Designing a nanobody against a helix-turn-helix regulator

The target is a helix-turn-helix transcriptional regulator from Bacillota, or possibly one domain of it: MALSDEIILIRKKGYCTQVEFAERIGVSFSTVNRWETGKMSPNVSTMKRLKAYCDALNIEFGNVEKAWLERESNPDENKENKK

The starting binder is a nanobody of 126 residues: EVQLQASGGGLVQAGGSLRLSCAASGRTSGLPSMAWFRQAPGKEREFVTAINGVNGRISYTDSVKGRFTISRDNAKNTVYLEMNSLKPEDTAVYYCATSYTVYFEVQESESDYKYWGQGTQVTVSS

Folding the sequences together gives this model.
């Protein structure tokens, strides 16, 4: 599946709206929408937070990780989490 | 929307114990970071303790270490504060707070917590 589809699946498995998911990951609603419409990819910092979220909720991360690793060219809105 | 209800406060003699609880309702999915803050009369609200939501790390302010214990029950969406060896200096309104944002460290600043309860009064008499 495409990266955007894998991100949607992760969000739905966590029972989150796009707004709630944005809050959990620490990004804007528009960022989540751009991920889920295929217009942007998460950056490394965001992928780490997504993995931590998935691991904590026992949501499989392997498929989204594989899809992300196969996509190199889409720069993310880079919001580094220093906390 | 998230609503927090703190309870369990009261009047206790110095050296006594209390157990506070804080139940979350509304959005209950996920593992939020959960914290207790307190505000004594005429003072600014201060950090007491917190649990990081995703990794379970805990931090305590120095003045309560060894006396207070934070814990949570994820099935009930409830965080607890066990307070032992209470001192008059512990007298305050105790507030619970949560954040659903994923952090890697324990957050000790009020600004890191989006949702707040009304508070519960703890009074420790000498």

Residues are numbered sequentially along each chain, with no antibody scheme. Every structure here is a computed model, and every binding outcome is a prediction from such models rather than a measurement.

The site spans two largely helical stretches of the target. One offers charged side chains at Glu20, Glu23 and Arg24. The other pairs long, basic Lys48 and Arg49 with a more hydrophobic surface at Ala52, Tyr53, Ala56 and Leu57. The nanobody meets them with its three binding loops, chiefly CDR3. Each mutant is built on the best design so far, called the reference, and compared with it.

1. What does Val54Pro do in CDR2? Result: it is predicted to destabilize the complex greatly. Val54 rests against target Ala56, whereas the proline mutant cannot be placed reliably on the target. Proline restricts the backbone and removes its amide hydrogen, so it may distort the loop. Val54 stays.

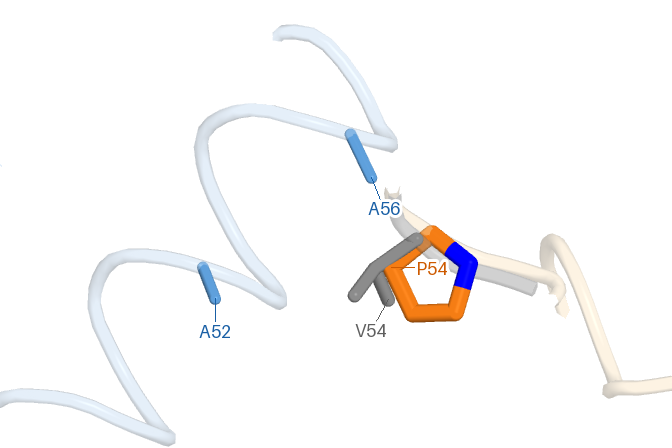
Val54Pro, laid onto the reference pose near target Ala52 and Ala56, with the old side chain gray, the new one orange and target residues blue. These views use one predicted model apiece and draw its polar contacts as dashes; only those that persist from model to model count as bonds in the text.

2. How do Leu31Ala in CDR1 and Val102Gly and Gln107Thr in CDR3 fare together? Result: a large destabilization is predicted. In the reference, Leu31 touches target Ala56 and Gln107 touches target Lys83, while Val102 lies against target Arg49 and Tyr53 and makes a backbone-to-backbone hydrogen bond with Arg24. The mutant has no dependable binding geometry. All three side chains shrink, probably costing packing, but their effects cannot be separated.

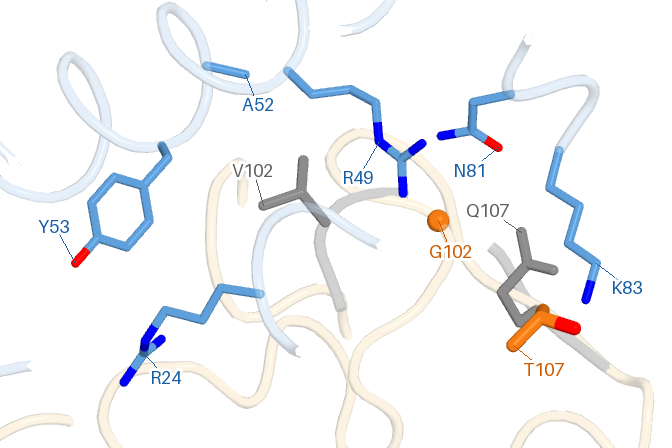
Val102Gly and Gln107Thr, laid onto the reference pose near target Arg24, Arg49, Tyr53 and Lys83.

3. What happens with Tyr100Phe and Phe104Leu, both in CDR3? Result: the pair is predicted to stabilize the complex. Tyr100 leans on target Arg24; Phe100 instead leans on Glu23 and hydrogen-bonds to Arg24 through backbone. Leu104 keeps the old ring's contacts with target Lys48 and Arg49 but leaves Ala52. Leucine may fit the hydrocarbon stems of those basic residues better, though this mutant cannot credit either change alone. It becomes the reference.

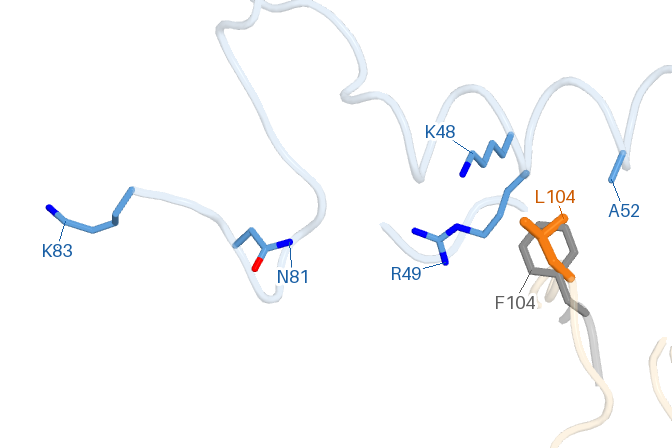
Phe104Leu with target Lys48, Arg49 and Ala52.

4. Does Ser29Leu in CDR1 make a difference? Result: the models predict a more stable complex. Both serine and leucine only graze target Arg24, and elsewhere Leu104 loses its contact with target Arg49, so the contacts do not explain the gain. Leu29 is carried into the new reference.

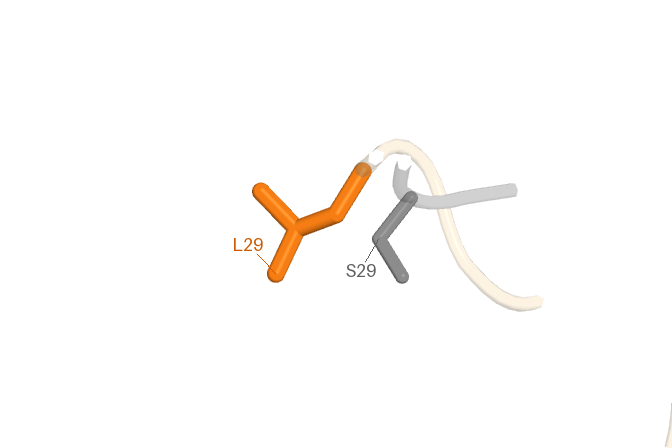
Ser29Leu, with no target residue close enough to draw.

5. What about Gly30Ile in CDR1 with Leu104Asp? Result: this combination is predicted to destabilize the complex severely. Gly30 just brushes target Arg24, while Ile30 makes a backbone hydrogen bond to it and reaches target Leu57. Asp104, however, gives up leucine's contact with target Lys48 and finds no lasting partner. An acid near lysine and arginine looks attractive, yet no salt bridge appears. Either change could be responsible, and neither is kept.

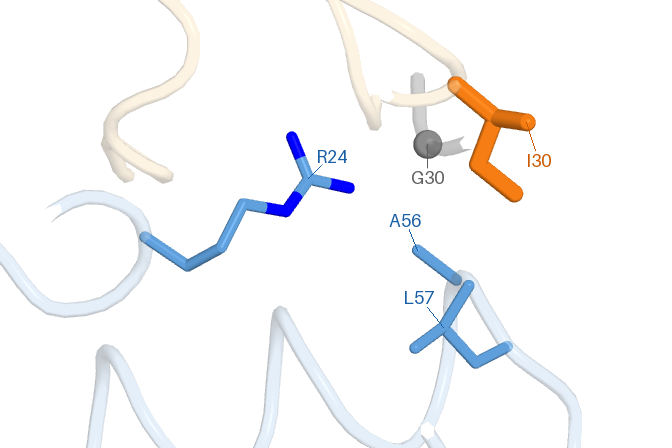
Gly30Ile with target Arg24, Ala56 and Leu57.

6. How does the complex respond to Phe100Asn and Leu104Ser? Result: its predicted stability falls sharply. Asn100 touches and hydrogen-bonds to target Glu23 but lacks the backbone bond to Arg24, and Ser104 lets go of target Lys48. Elsewhere, Leu29 gains contacts with target Glu23 and Arg24, Val102 trades target Tyr53 for Ala52, and Leu31 leaves target Ala56. Two small polar groups probably cannot replace the surface that the larger side chains cover.

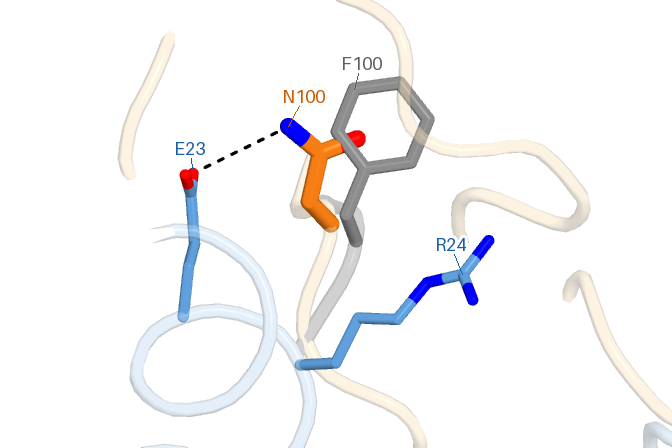
Phe100Asn with target Glu23 and Arg24.

7. What comes of Gly53Leu and Arg57Lys in CDR2, together with Phe100Tyr? Result: the trio is predicted to stabilize the complex. Binder positions 53 and 57 make no sustained target contact before or after. Tyr100 keeps phenylalanine's interactions and also lies against target Arg24, a natural partner for an aromatic ring. Leu29 gains a backbone hydrogen bond to target Arg24 and a contact with Leu57, while Val54 shifts from target Ala56 to Ala52. Leu31 loses target Ala56, and Tyr115 loses its hydrogen bond to target Glu23. The credit cannot be divided, and all three changes enter the reference.

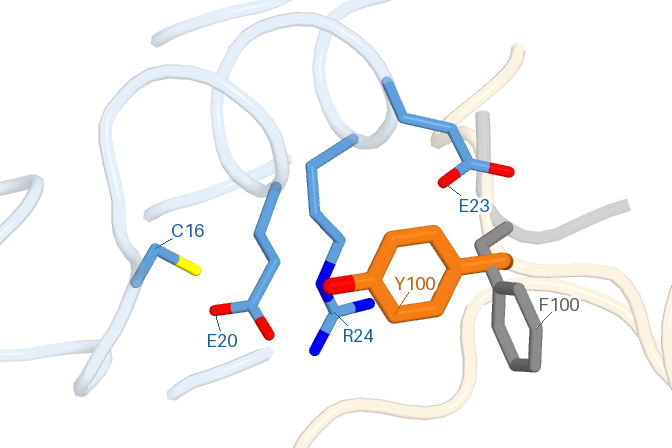
Phe100Tyr with target Glu20, Glu23 and Arg24.

8. What if Leu104Phe restores the starting residue at this position? Result: the prediction is a much less stable complex. Leu104 now sits against both target Lys48 and Arg49, whereas Phe104 only skims Lys48, although Val54 regains target Ala56. This single change isolates a preference for leucine in the current reference, and suggests that shape matters as well as hydrophobicity.

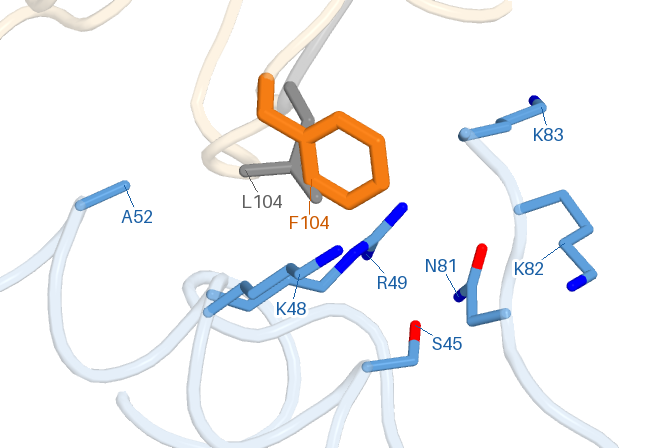
Leu104Phe with target Lys48, Arg49 and Ala52.

9. What is the effect of Leu29Trp, Val102Trp and Leu104Tyr? Result: together they are predicted to destabilize the complex heavily. The reference has Leu29 against target Leu57, Val102 against target Ala52 and Tyr53, and Leu104 against target Lys48 and Arg49. With three large rings in their place, the mutant's position on the target is uncertain. Crowding is plausible, though no one ring can be blamed.

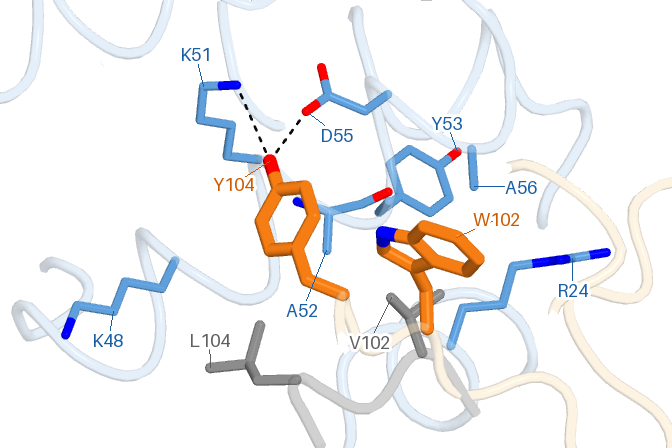
Val102Trp and Leu104Tyr with target Arg24, Lys48, Ala52 and Tyr53.

10. How does Val102Ala fare on its own? Result: a steep drop in stability is predicted. Alanine preserves the backbone bond to target Arg24 and the contact with Ala52, but no longer reaches Tyr53. Tyr100 also loses its backbone bond to target Arg24, and Arg27 comes near that same positive charge. New contacts from Val54 to target Ala56 and Tyr103 to target Arg49 do not compensate. Valine's two methyl groups likely fill space that alanine leaves open.

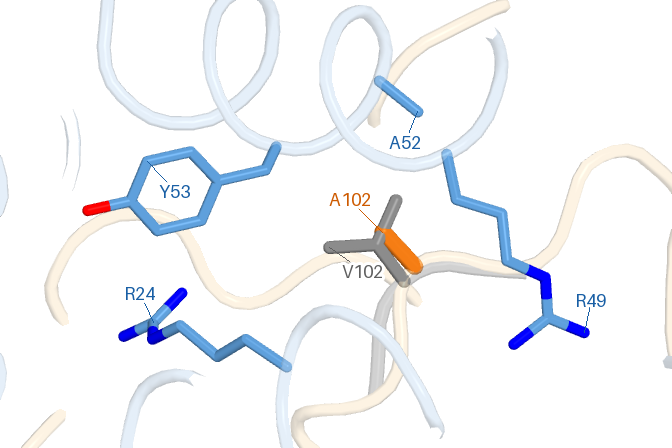
Val102Ala with target Arg24, Arg49, Ala52 and Tyr53.

11. And Val102Ser? Result: it too is predicted to destabilize the complex greatly. Where valine nestles against target Ala52 and Tyr53, the serine mutant yields no trustworthy arrangement. Serine is both smaller and polar, so it probably loses packing while bringing a hydroxyl to a spot that favors hydrocarbon.

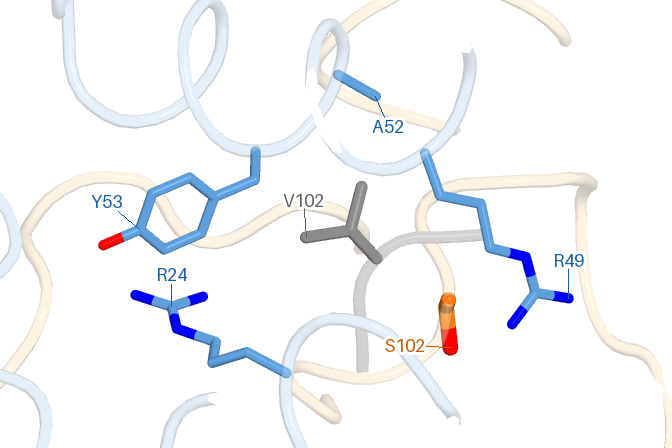
Val102Ser, laid onto the reference pose near target Arg24, Ala52 and Tyr53.

12. What do Val54Met, Val102Thr and Tyr103Asp do in combination? Result: the modeled complex is strongly destabilized. Both valines touch target Ala52 in the reference, and Tyr103 grazes target Arg49; the mutant's contacts cannot be read with confidence. Threonine has nearly valine's shape but swaps a methyl for a hydroxyl, which may suit this patch poorly. The longer methionine or the new charge could also be the cause.

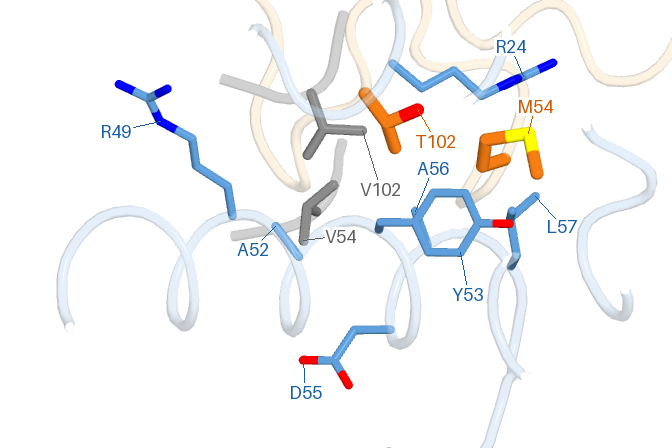
Val102Thr and Val54Met with target Arg24, Ala52, Tyr53 and Ala56.

13. Where does pairing Gly30Ile with Tyr100Phe lead? Result: it is predicted to destabilize the complex by a wide margin. Phe100 keeps tyrosine's contacts. Ile30 retains the backbone bond that Gly30 now makes to target Arg24 and adds Leu57, but Leu29 loses its hold on both. Lys114 in CDR3 loses a salt bridge to target Glu23, while Tyr115 regains a hydrogen bond there. Isoleucine may displace its neighbor, although the change at 100 could contribute.

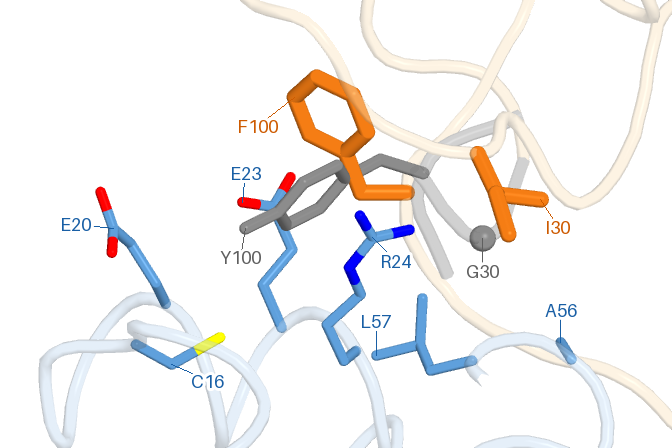
Tyr100Phe and Gly30Ile with target Glu23, Arg24 and Leu57.

14. What follows from the adjacent changes Leu29Ile and Gly30Asn? Result: predicted stability is far lower. Both positions keep their backbone bonds to target Arg24, but the contact with target Leu57 passes from position 29 to Asn30. A polar amide is probably a poorer partner for that leucine, and the loop may also miss glycine's flexibility.

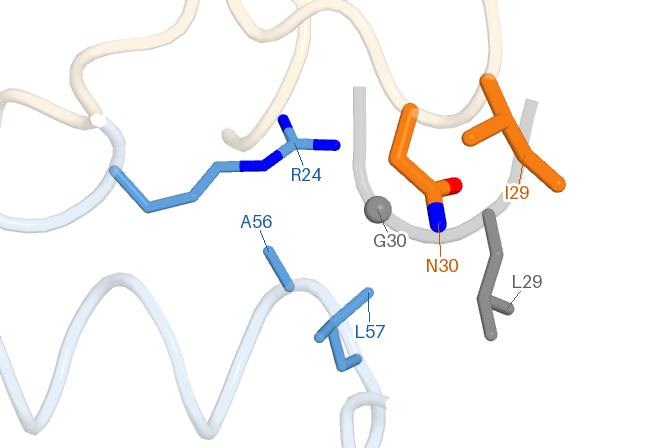
Gly30Asn and Leu29Ile with target Arg24, Ala56 and Leu57.

15. How about Gly30Leu with Lys114Leu? Result: the models predict a major destabilization. Leu30 keeps the backbone bond to target Arg24 and reaches Ala56 and Leu57, but Leu29 again loses Leu57. Leu114 cannot maintain lysine's salt bridge to target Glu23, which now pairs with Arg27 and has the binder's like-charged Glu1 nearby. Val54 gains target Ala56, while Leu104 loses target Arg49. Either the rearranged CDR1 or the missing charge could account for the loss.

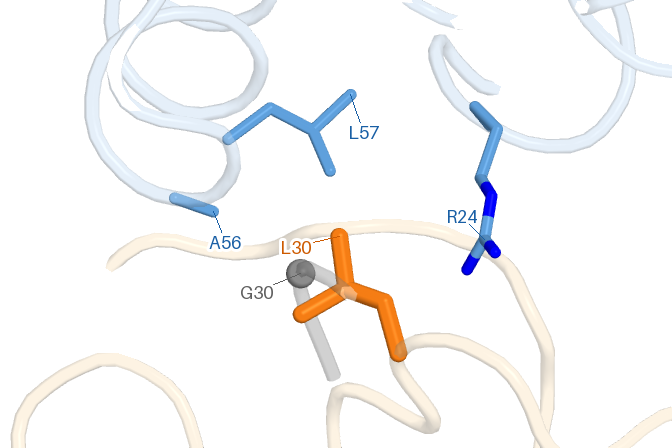
Gly30Leu with target Arg24, Ala56 and Leu57.

16. What does Leu104Gln do alone? Result: this change is predicted to destabilize the complex greatly. Leucine's packing against target Lys48 and Arg49 gives way to glancing contacts with those two and Ala52, and Val54 moves from target Ala52 to Ala56. Glutamine is similar in size, which suggests that leucine's branched, nonpolar tip is what suits this surface.

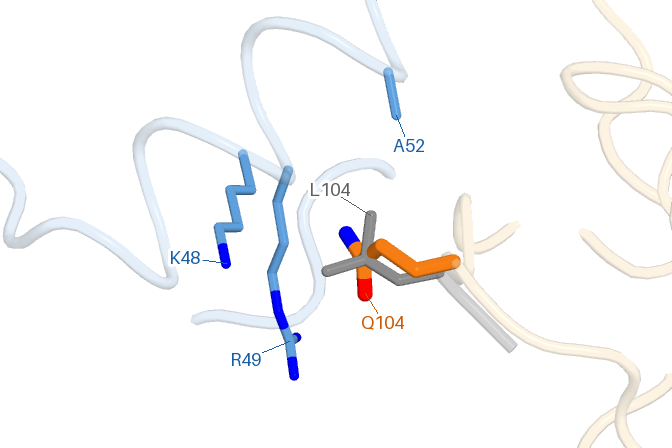
Leu104Gln with target Lys48, Arg49 and Ala52.

17. What does the charge reversal Glu108Arg do in CDR3? Result: predicted stability is essentially unchanged. Neither side chain has a persistent contact with the target, which likely explains the indifference. The reference keeps Glu108.

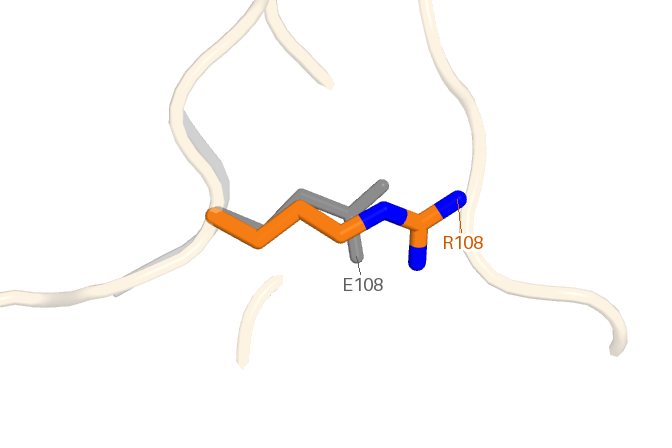
Glu108Arg, with no target residue near enough to draw.

The best design overall is mutant 7: EVQLQASGGGLVQAGGSLRLSCAASGRTLGLPSMAWFRQAPGKEREFVTAINLVNGKISYTDSVKGRFTISRDNAKNTVYLEMNSLKPEDTAVYYCATSYTVYLEVQESESDYKYWGQGTQVTVSS

It differs from the start by Ser29Leu, Gly53Leu, Arg57Lys and Phe104Leu, with position 100 back at tyrosine. Its complex is predicted to be far more stable than the starting one, and its interface is modeled with confidence.

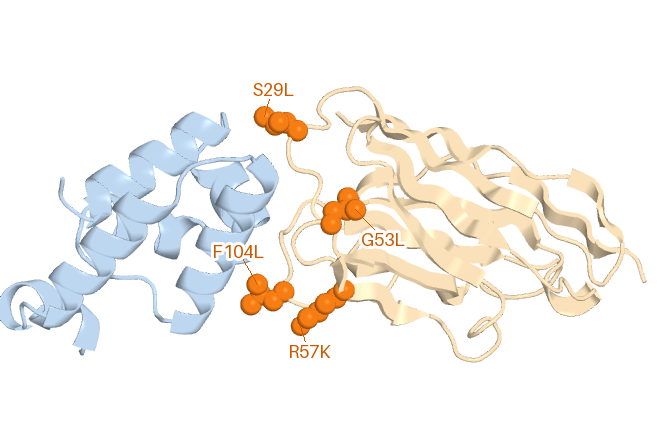
The whole final complex, with the target pale blue, the binder pale orange and the side chains that differ from the start as orange spheres.

So what does this target want? The predictions favor a binder that surrounds target Glu23 and Arg24 with hydrogen bonds involving backbone, here from binder positions 29, 30, 100, 101 and 102. An aromatic ring at 100 covers both residues; tyrosine and phenylalanine each appear in an improved design. Binder Arg27 and Lys114 add salt bridges to target Glu20 and Glu23, respectively, though neither is tested alone.

On the other helix, the models favor aliphatic side chains of the right size: valine at 102 against target Ala52 and Tyr53, leucine at 104 along Lys48 and Arg49, valine at 54 beside Ala52, and leucine at 29 reaching Leu57. They argue against shrinking Val102 or making it polar, against aromatic or polar replacements for Leu104, and against proline at 54. Glycine looks safest at 30, since every mutant with a side chain there is predicted to be much less stable, albeit always alongside another change.